# Tuning a nanobody against a TraR/DksA family regulator

The target is a TraR/DksA family transcriptional regulator from *Roseateles*, possibly a single domain of it: MDTSTNSQLASLRQSLESRLSALQAELLAAQRARGAAQDEPEAGDTKDLADRLQHDELDEAQVHRELGAMAAIEAALRRVDDGSYGDCIDCGEPVGLARLQLLPAASRCAACQGLHESRWSRRSE

The starting binder is a nanobody: EVQLVESGGGLVQAGESLRLSCAASGSISDFESMGWYRQPPGKQREGVAAIFDNGGTHYAESVKGRFAISKANAKNTVYLQMNSLRPEDTAVYYCKVVYDDEIYWGQGTQVTVSS

The predicted pose of the binder on its target:
Amino acid sequence: MDTSTNSQLASLRQSLESRLSALQAELLAAQRARGAAQDEPEAGDTKDLADRLQHDELDEAQVHRELGAMAAIEAALRRVDDGSYGDCIDCGEPVGLARLQLLPAASRCAACQGLHESRWSRRSE
Amino acid sequence: EVQLVESGGGLVQAGESLRLSCAASGSISDFESMGWYRQPPGKQREGVAAIFDNGGTHYAESVKGRFAISKANAKNTVYLQMNSLRPEDTAVYYCKVVYDDEIYWGQGTQVTVSS
């Protein structure tokens, strides 16, 4: 492999590590915000309580998405470590640099990602 | 847990054919895809062919028209028919399966094509 490819891998690894750290910080900030929001009881009506419950539900969904994103980044870093990063896990063809620059944690090329997603909408006979 | 048993490798002359097979066993049986990679001498591992649970296939450009992947669903077995073999097809061929976005690898089988 040429030096340009190794430099691109190092840059993508750094991006993955930075995103992982950012997500960890986001989860900690969200936990502190929930604690800070309970410093003093508010005089509230039913609408205020419903807004808080709605807000808490959104926060829980966001935490779930962020934990999923962290898992994907960790899997991508494992692929960097074992030398398979950038190879589609299904077909072995390159995921593509443009795709990896937009989605550093991507494990599949666009074609295989489409095939993977279609598995749930139609089963073979 | 997944155990992959590969067979069918060997030494052949250029232009001949080989058929590789790989049986997957263990507690996992619903693989998202199955397929083959190869590692030529002194080079990085590269994808060869893949087959999805819905029957879709993908081939590396260097093997299209010469190699054919197929599977036996009831046995979780994948096959690679390799026709018109060339010396550049010499490599260790690895079976792989994908489940829950993870790759599981076989031990590899040597294919050597002499000129």
């Amino acid at each position: 492999m040429d030096t340009s490819t190794n430099s691109q891998l190092a840059s993508l690894r750094q991006s993955l590590e930075s995103r992982l750290s950012a997500l960890q910080a986001e989860l900690l900030a969200a936990q502190r915000a929930r604690g800070a929001a309970q410093d003093e009881p508010e005089a509230g009506d039913t609408k205020d309580l419903a807004d808080r419950l709605q807000h808490d539900e959104l926060d829980e969904a966001q935490v779930h998405r962020e934990l999923g994103a962290m898992a994907a980044i960790e899997a991508a870093l494992r692929r960097v470590d074992d030398g398979s990063y950038g190879d589609c896990i299904d077909c072995g063809e390159p995921v593509g640099l443009a795709r990896l620059q937009l989605l550093p944690a991507a494990s599949r090329c666009a074609a295989c990602q489409g095939l993977h997603e279609s598995r749930w909408s139609r089963r073979s006979e | 847990e997944v155990q992959l048993v590969e067979s069918g490798g060997g030494l052949v002359q250029a232009g001949e054919s080989l058929r590789l097979s790989c049986a997957a066993s263990g507690s996992i049986s619903d693989f998202e895809s199955m397929g083959w990679y190869r590692q030529p001498p002194g080079k990085q591992r590269e994808g060869v062919a893949a087959i999805f649970d819905n029957g879709g296939t993908h081939y590396a450009e260097s093997v299209k028209g010469r190699f054919a992947i197929s599977k036996a669903n009831a046995k979780n077995t994948v096959y690679l028919q390799m026709n018109s073999l060339r010396p550049e097809d010499t490599a260790v061929y690895y079976c792989k399966v994908v489940y829950d976005d993870e790759i599981y690898w076989g031990q590899g089988t040597q294919v050597t094509v002499s000129s």

The site centres on a target loop carrying I89, D90 and C91. Around it lie R108 and two helical stretches, one bearing A75, R78 and R79, the other L115, H116, R119 and W120. Numbering runs sequentially along each chain, not by an antibody scheme, and every swap is in the binder. All structures and binding outcomes here are computer predictions, not measurements.

## 1. S33Q and D101R

S33 in CDR1 hydrogen-bonds to target D90, and D101 in CDR3 forms a salt bridge with target R108. Predicted binding is far weaker than for the starting design, with no reliable pose. Crowding at D90 or repulsion from R108 could be responsible.

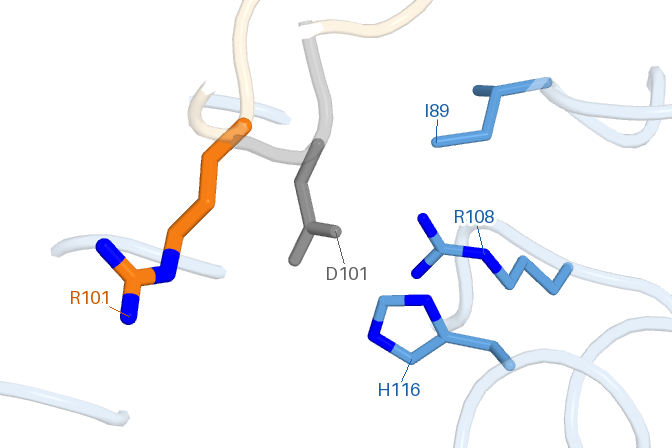
D101R overlaid on the earlier pose, with the old side chain gray, the new one orange and target I89, R108 and H116 blue. Throughout, dashed lines are the polar contacts of just the one model drawn; some don't hold up in repeat predictions, and the text doesn't count them.

## 2. S33A

This swap removes just the hydroxyl that bonds to target D90. Modelled binding drops sharply, and the binder has no convincing placement. The starting interface seems to depend on that hydrogen bond.

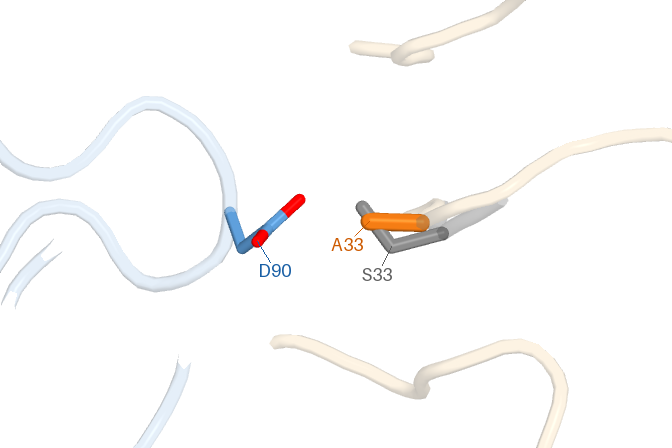
S33A overlaid on the earlier pose beside target D90.

## 3. K96V

K96 in CDR3 hydrogen-bonds to the backbone of target I89 and D90. Valine is predicted to weaken binding greatly, leaving the pose uncertain. It lacks both lysine's reach and its amine, which probably anchors the target loop.

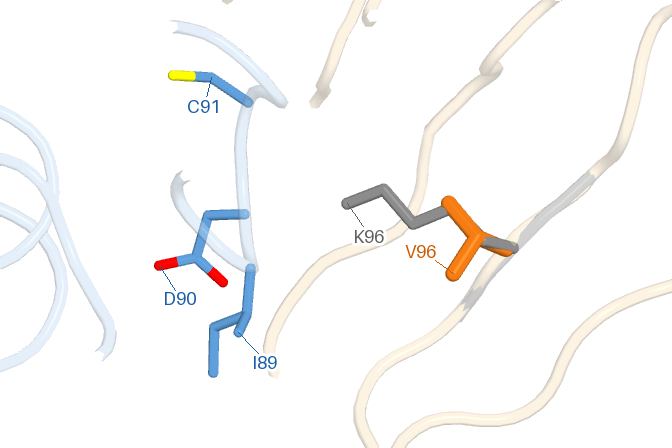
K96V overlaid on the earlier pose near target I89, D90 and C91.

## 4. S33R and F52E

S33 bonds to target D90, while F52 in CDR2 rests against target D90, C112 and L115. With both swaps, binding should be far weaker, and no dependable pose emerges. Arginine may be too bulky, or glutamate may repel D90.

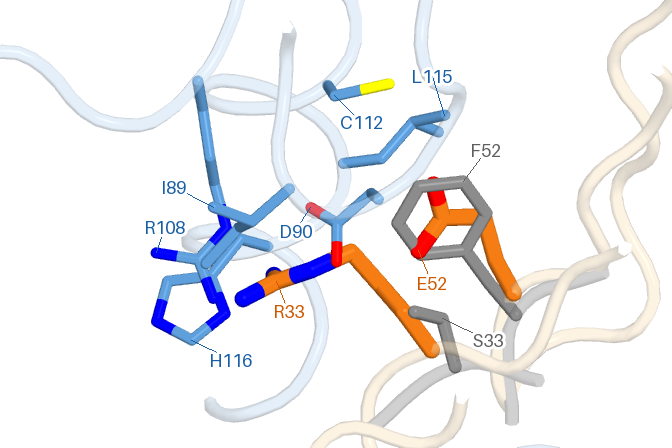
S33R and F52E overlaid on the earlier pose near target D90, C112 and L115.

## 5. K96Y and I103V

Both CDR3 residues meet target I89, K96 through its backbone and I103 by packing. Predicted binding is lower than for the current lead, still the starting design, and the pose is unresolved. Losing the lysine again is a plausible cause, though the valine may contribute.

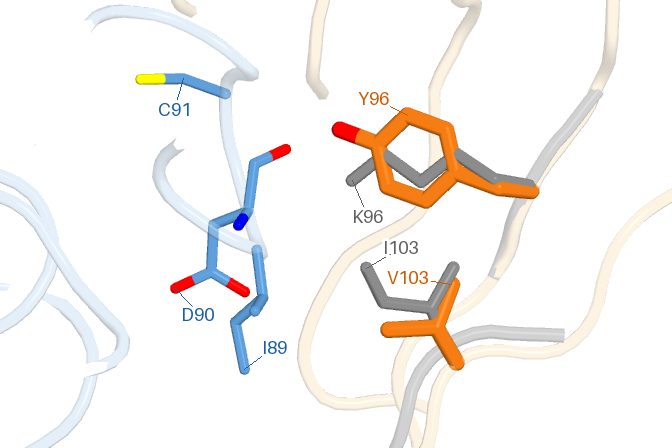
K96Y and I103V overlaid on the earlier pose near target I89, D90 and C91.

## 6. S33H

A ring replaces the small serine that bonds to target D90. Computed binding falls steeply, without a trustworthy pose. Histidine can hydrogen-bond too, so size or geometry is the likely obstacle.

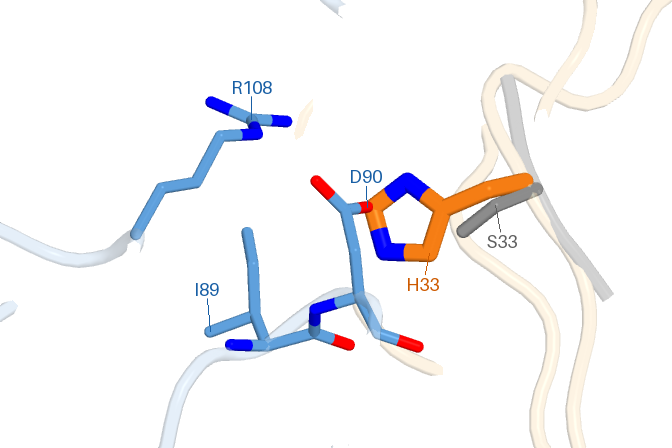
S33H overlaid on the earlier pose near target I89, D90 and R108.

## 7. F52H

Here the phenyl ring against target D90, C112 and L115 becomes a smaller, polar ring. The swap is predicted to strengthen binding greatly, and this becomes the current lead.

H52 keeps D90 and L115 but leaves C112, and the pose shifts. Binder E32 gains a hydrogen bond to target H116, and the binder's D30 backbone gains one to target R119, while framework Y37 lets go of target C88 and G92. Histidine probably suits this half-acidic, half-greasy patch and lets CDR1 seat better.

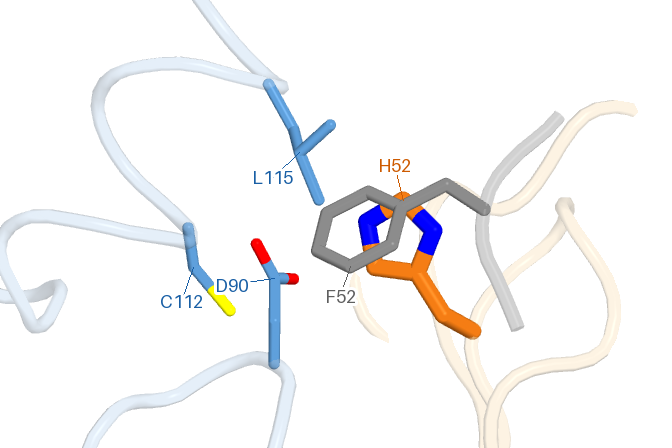
F52H beside target D90, C112 and L115.

## 8. F31Y and E32R

In CDR1, F31 only grazes target R119. E32 pairs with target R108, bonds to H116 and lies against R119, though near the like-charged D90. After these swaps, binding is expected to weaken.

Y31 makes no lasting contact. R32 pairs with target D90 but gives up R108 and H116 and sits near the positive R119, probably a poor trade.

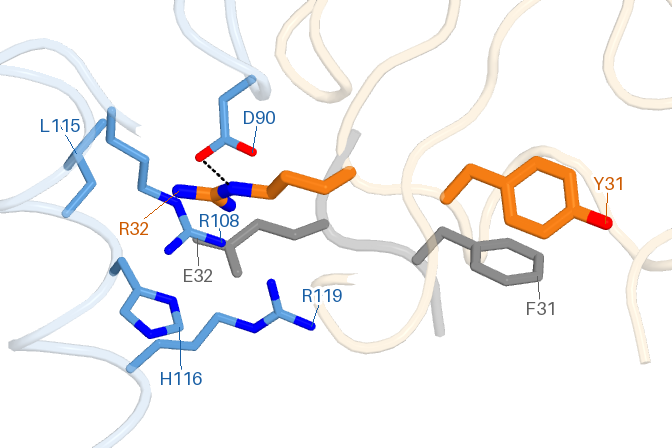
F31Y and E32R near target D90, R108, H116 and R119.

## 9. S33T and H52F

S33 bonds to target D90, and H52 touches target D90 and L115. Predicted binding is far below the current lead's.

T33 keeps the hydrogen bond, but F52 trades L115 for C112, and binder D30 loses its backbone bond to target R119. Undoing F52H could explain the drop, so threonine's own effect is unclear.

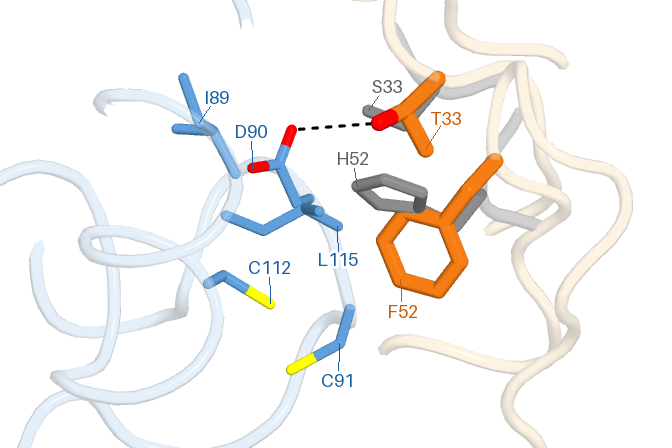
S33T and H52F near target D90, C112 and L115.

## 10. S33N and H52N

Both residues touch target D90, and both become amides. Modelled binding goes down a long way, with no credible pose. Polarity alone seems insufficient: position 33 may need to be smaller, or position 52 may need its ring.

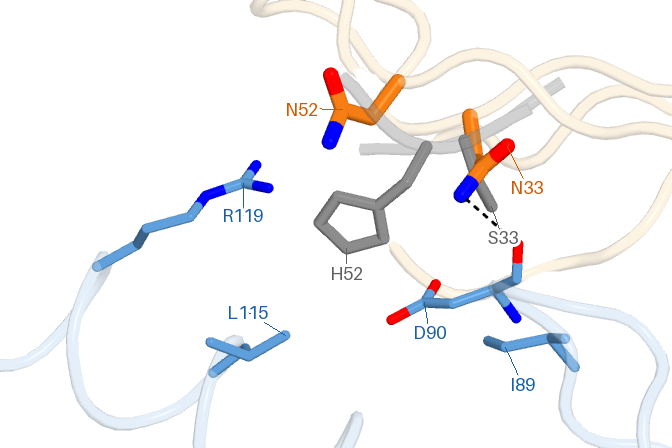
S33N and H52N near target D90, L115 and R119.

## 11. F31Y and I103V

F31 brushes target R119, and I103 now lies against target R79 and I89. The pair is predicted to weaken binding. Y31 again finds no stable partner, and the shorter V103 keeps I89 but loses R79. That lost packing may matter, but neither swap is tested alone.

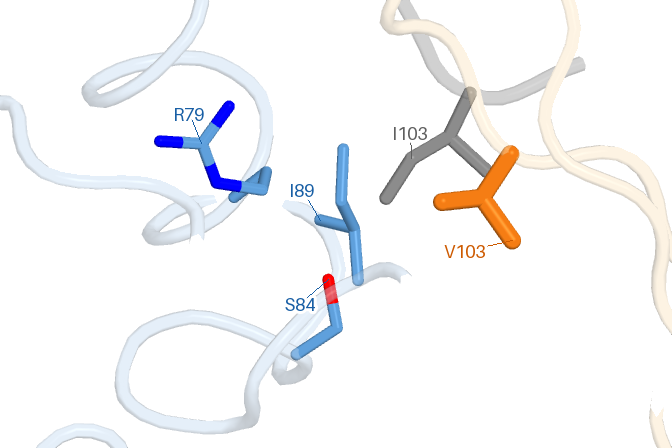
I103V near target R79, S84 and I89.

## 12. V98S and D101M

In CDR3, V98 sits against target I89 and D101 pairs with target R108. With these swaps, binding should strengthen, and both join the current lead.

S98 stays against I89 and adds a hydrogen bond to target D90, while binder S33 switches its bond to D90's backbone. M101 gives up the salt bridge to lie across target A71, A72 and A75, its backbone bonding to R79. Small alanines leave a surface suited to a flexible, hydrophobic side chain. Either swap could supply the gain.

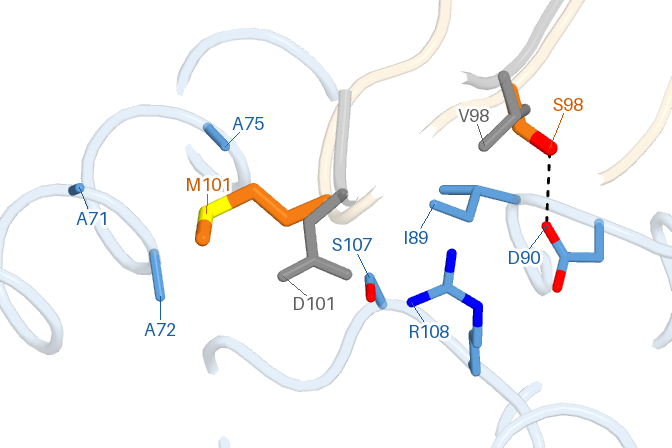
V98S and D101M near target A71, A72, A75, I89, D90 and R108.

## 13. S33A and Y59R

S33 now bonds to the backbone of target D90, and Y59 in CDR2 only skims target E93. Predicted binding is higher, and both swaps are carried forward.

A33 still nestles against D90, R59 has no persistent contact, and binder S98 gains a bond to the target's I89 backbone. Alanine was very costly in design 2, but S98 may now have taken over the serine's job at D90. The contacts do not reveal which swap helps.

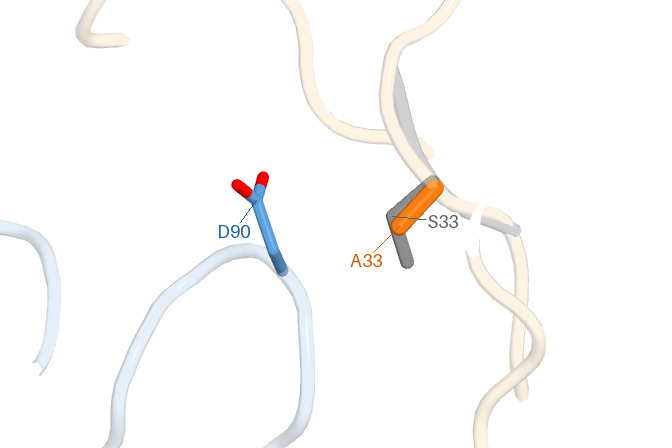
S33A beside target D90.

## 14. E32Y

E32 pairs with target R108 and bonds to H116, while sitting close to the acidic D90. Computed binding falls sharply.

Y32 touches target R108, H116 and R119 but makes neither polar bond. Elsewhere, binder Y37, S98 and Y99 lose interactions with target S84, I89 and W120, respectively. The carboxylate seems worth much more than relief from repulsion by D90.

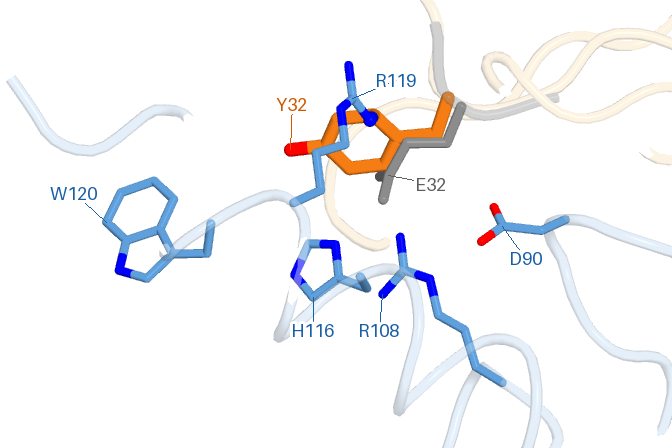
E32Y among target D90, R108, H116, R119 and W120.

## 15. E102I

E102 in CDR3 forms a salt bridge with target R78. The swap is predicted to weaken binding severely. I102 makes only glancing contact with target A75, R78 and I89, and binder I103 slips off target R79. The charge pair probably holds this end of CDR3 in place.

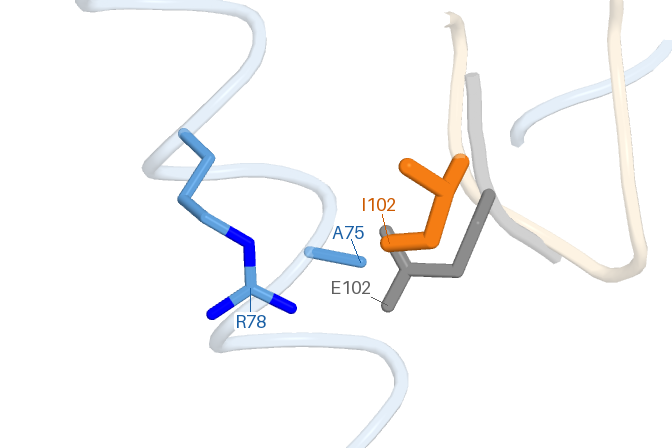
E102I near target A75 and R78.

## 16. A33H and H52M

A33 and H52 both press on target D90, with H52 also reaching L115. After both swaps, binding should be much weaker, and the pose is indeterminate. Histidine at 33 may crowd the loop as suspected in design 6, and methionine lacks the polar ring at 52.

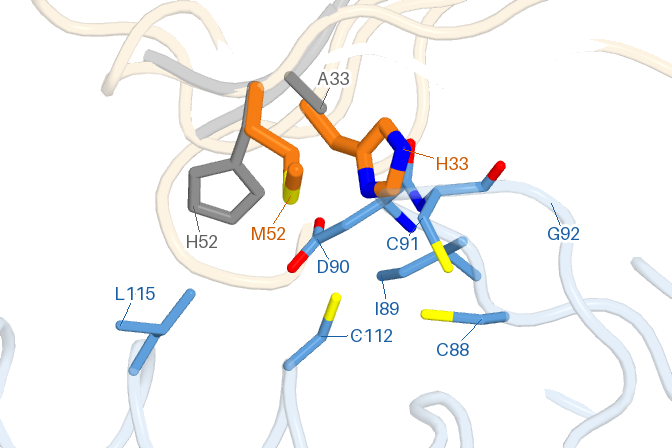
A33H and H52M overlaid on the earlier pose near target D90, C91 and L115.

## 17. A33L and Y99N

A33 touches target D90, and Y99 in CDR3 lies against target W120. Predicted binding is far lower than for the current lead, with no settled pose. Bulk at 33, lost aromatic packing at 99, or both could explain it.

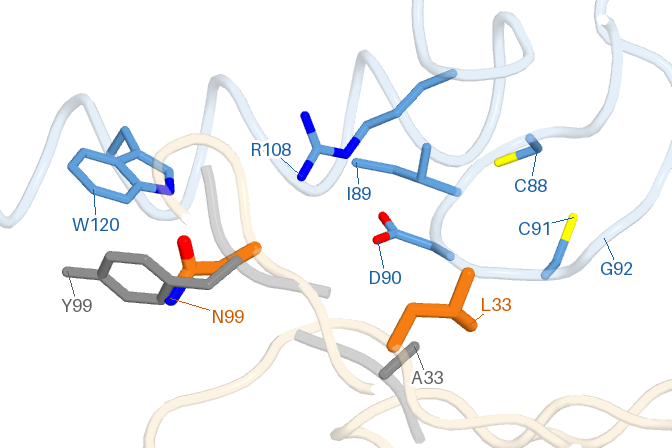
A33L and Y99N overlaid on the earlier pose near target D90, R108 and W120.

## What this target wants

Design 13 is the best overall, carrying S33A, F52H, Y59R, V98S and D101M. Its modelled interface is confident, and its predicted binding is far stronger than at the start.

Its sequence is: EVQLVESGGGLVQAGESLRLSCAASGSISDFEAMGWYRQPPGKQREGVAAIHDNGGTHRAESVKGRFAISKANAKNTVYLQMNSLRPEDTAVYYCKVSYDMEIYWGQGTQVTVSS

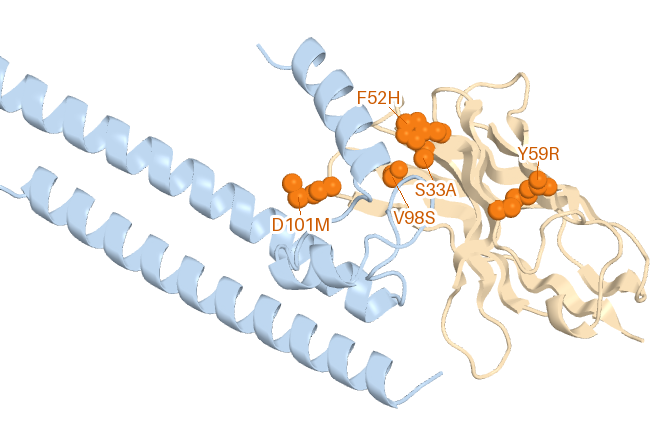
The final complex, with the target pale blue, the binder pale orange and side chains changed from the start shown as orange spheres.

Against the target's I89–D90 loop, the predictions favor lysine at binder position 96, histidine at 52 and a very small residue at 33. Alanine fares well there in a background that includes H52 and S98, with the serine bonding to D90.

Around that core, they favor acids facing the target's arginines, especially binder E32 at R108 and E102 at R78. Not every salt bridge is needed, since the design that pairs S98 with M101 trades one for packing on the target's alanine patch. Keeping binder I103 against target R79 and I89, and Y99 against target W120, also fits the predictions, though neither is tested alone.

They disfavor bulk at binder position 33, removing the lysine at 96, and replacing the acids at 32 or 102 with hydrophobic side chains.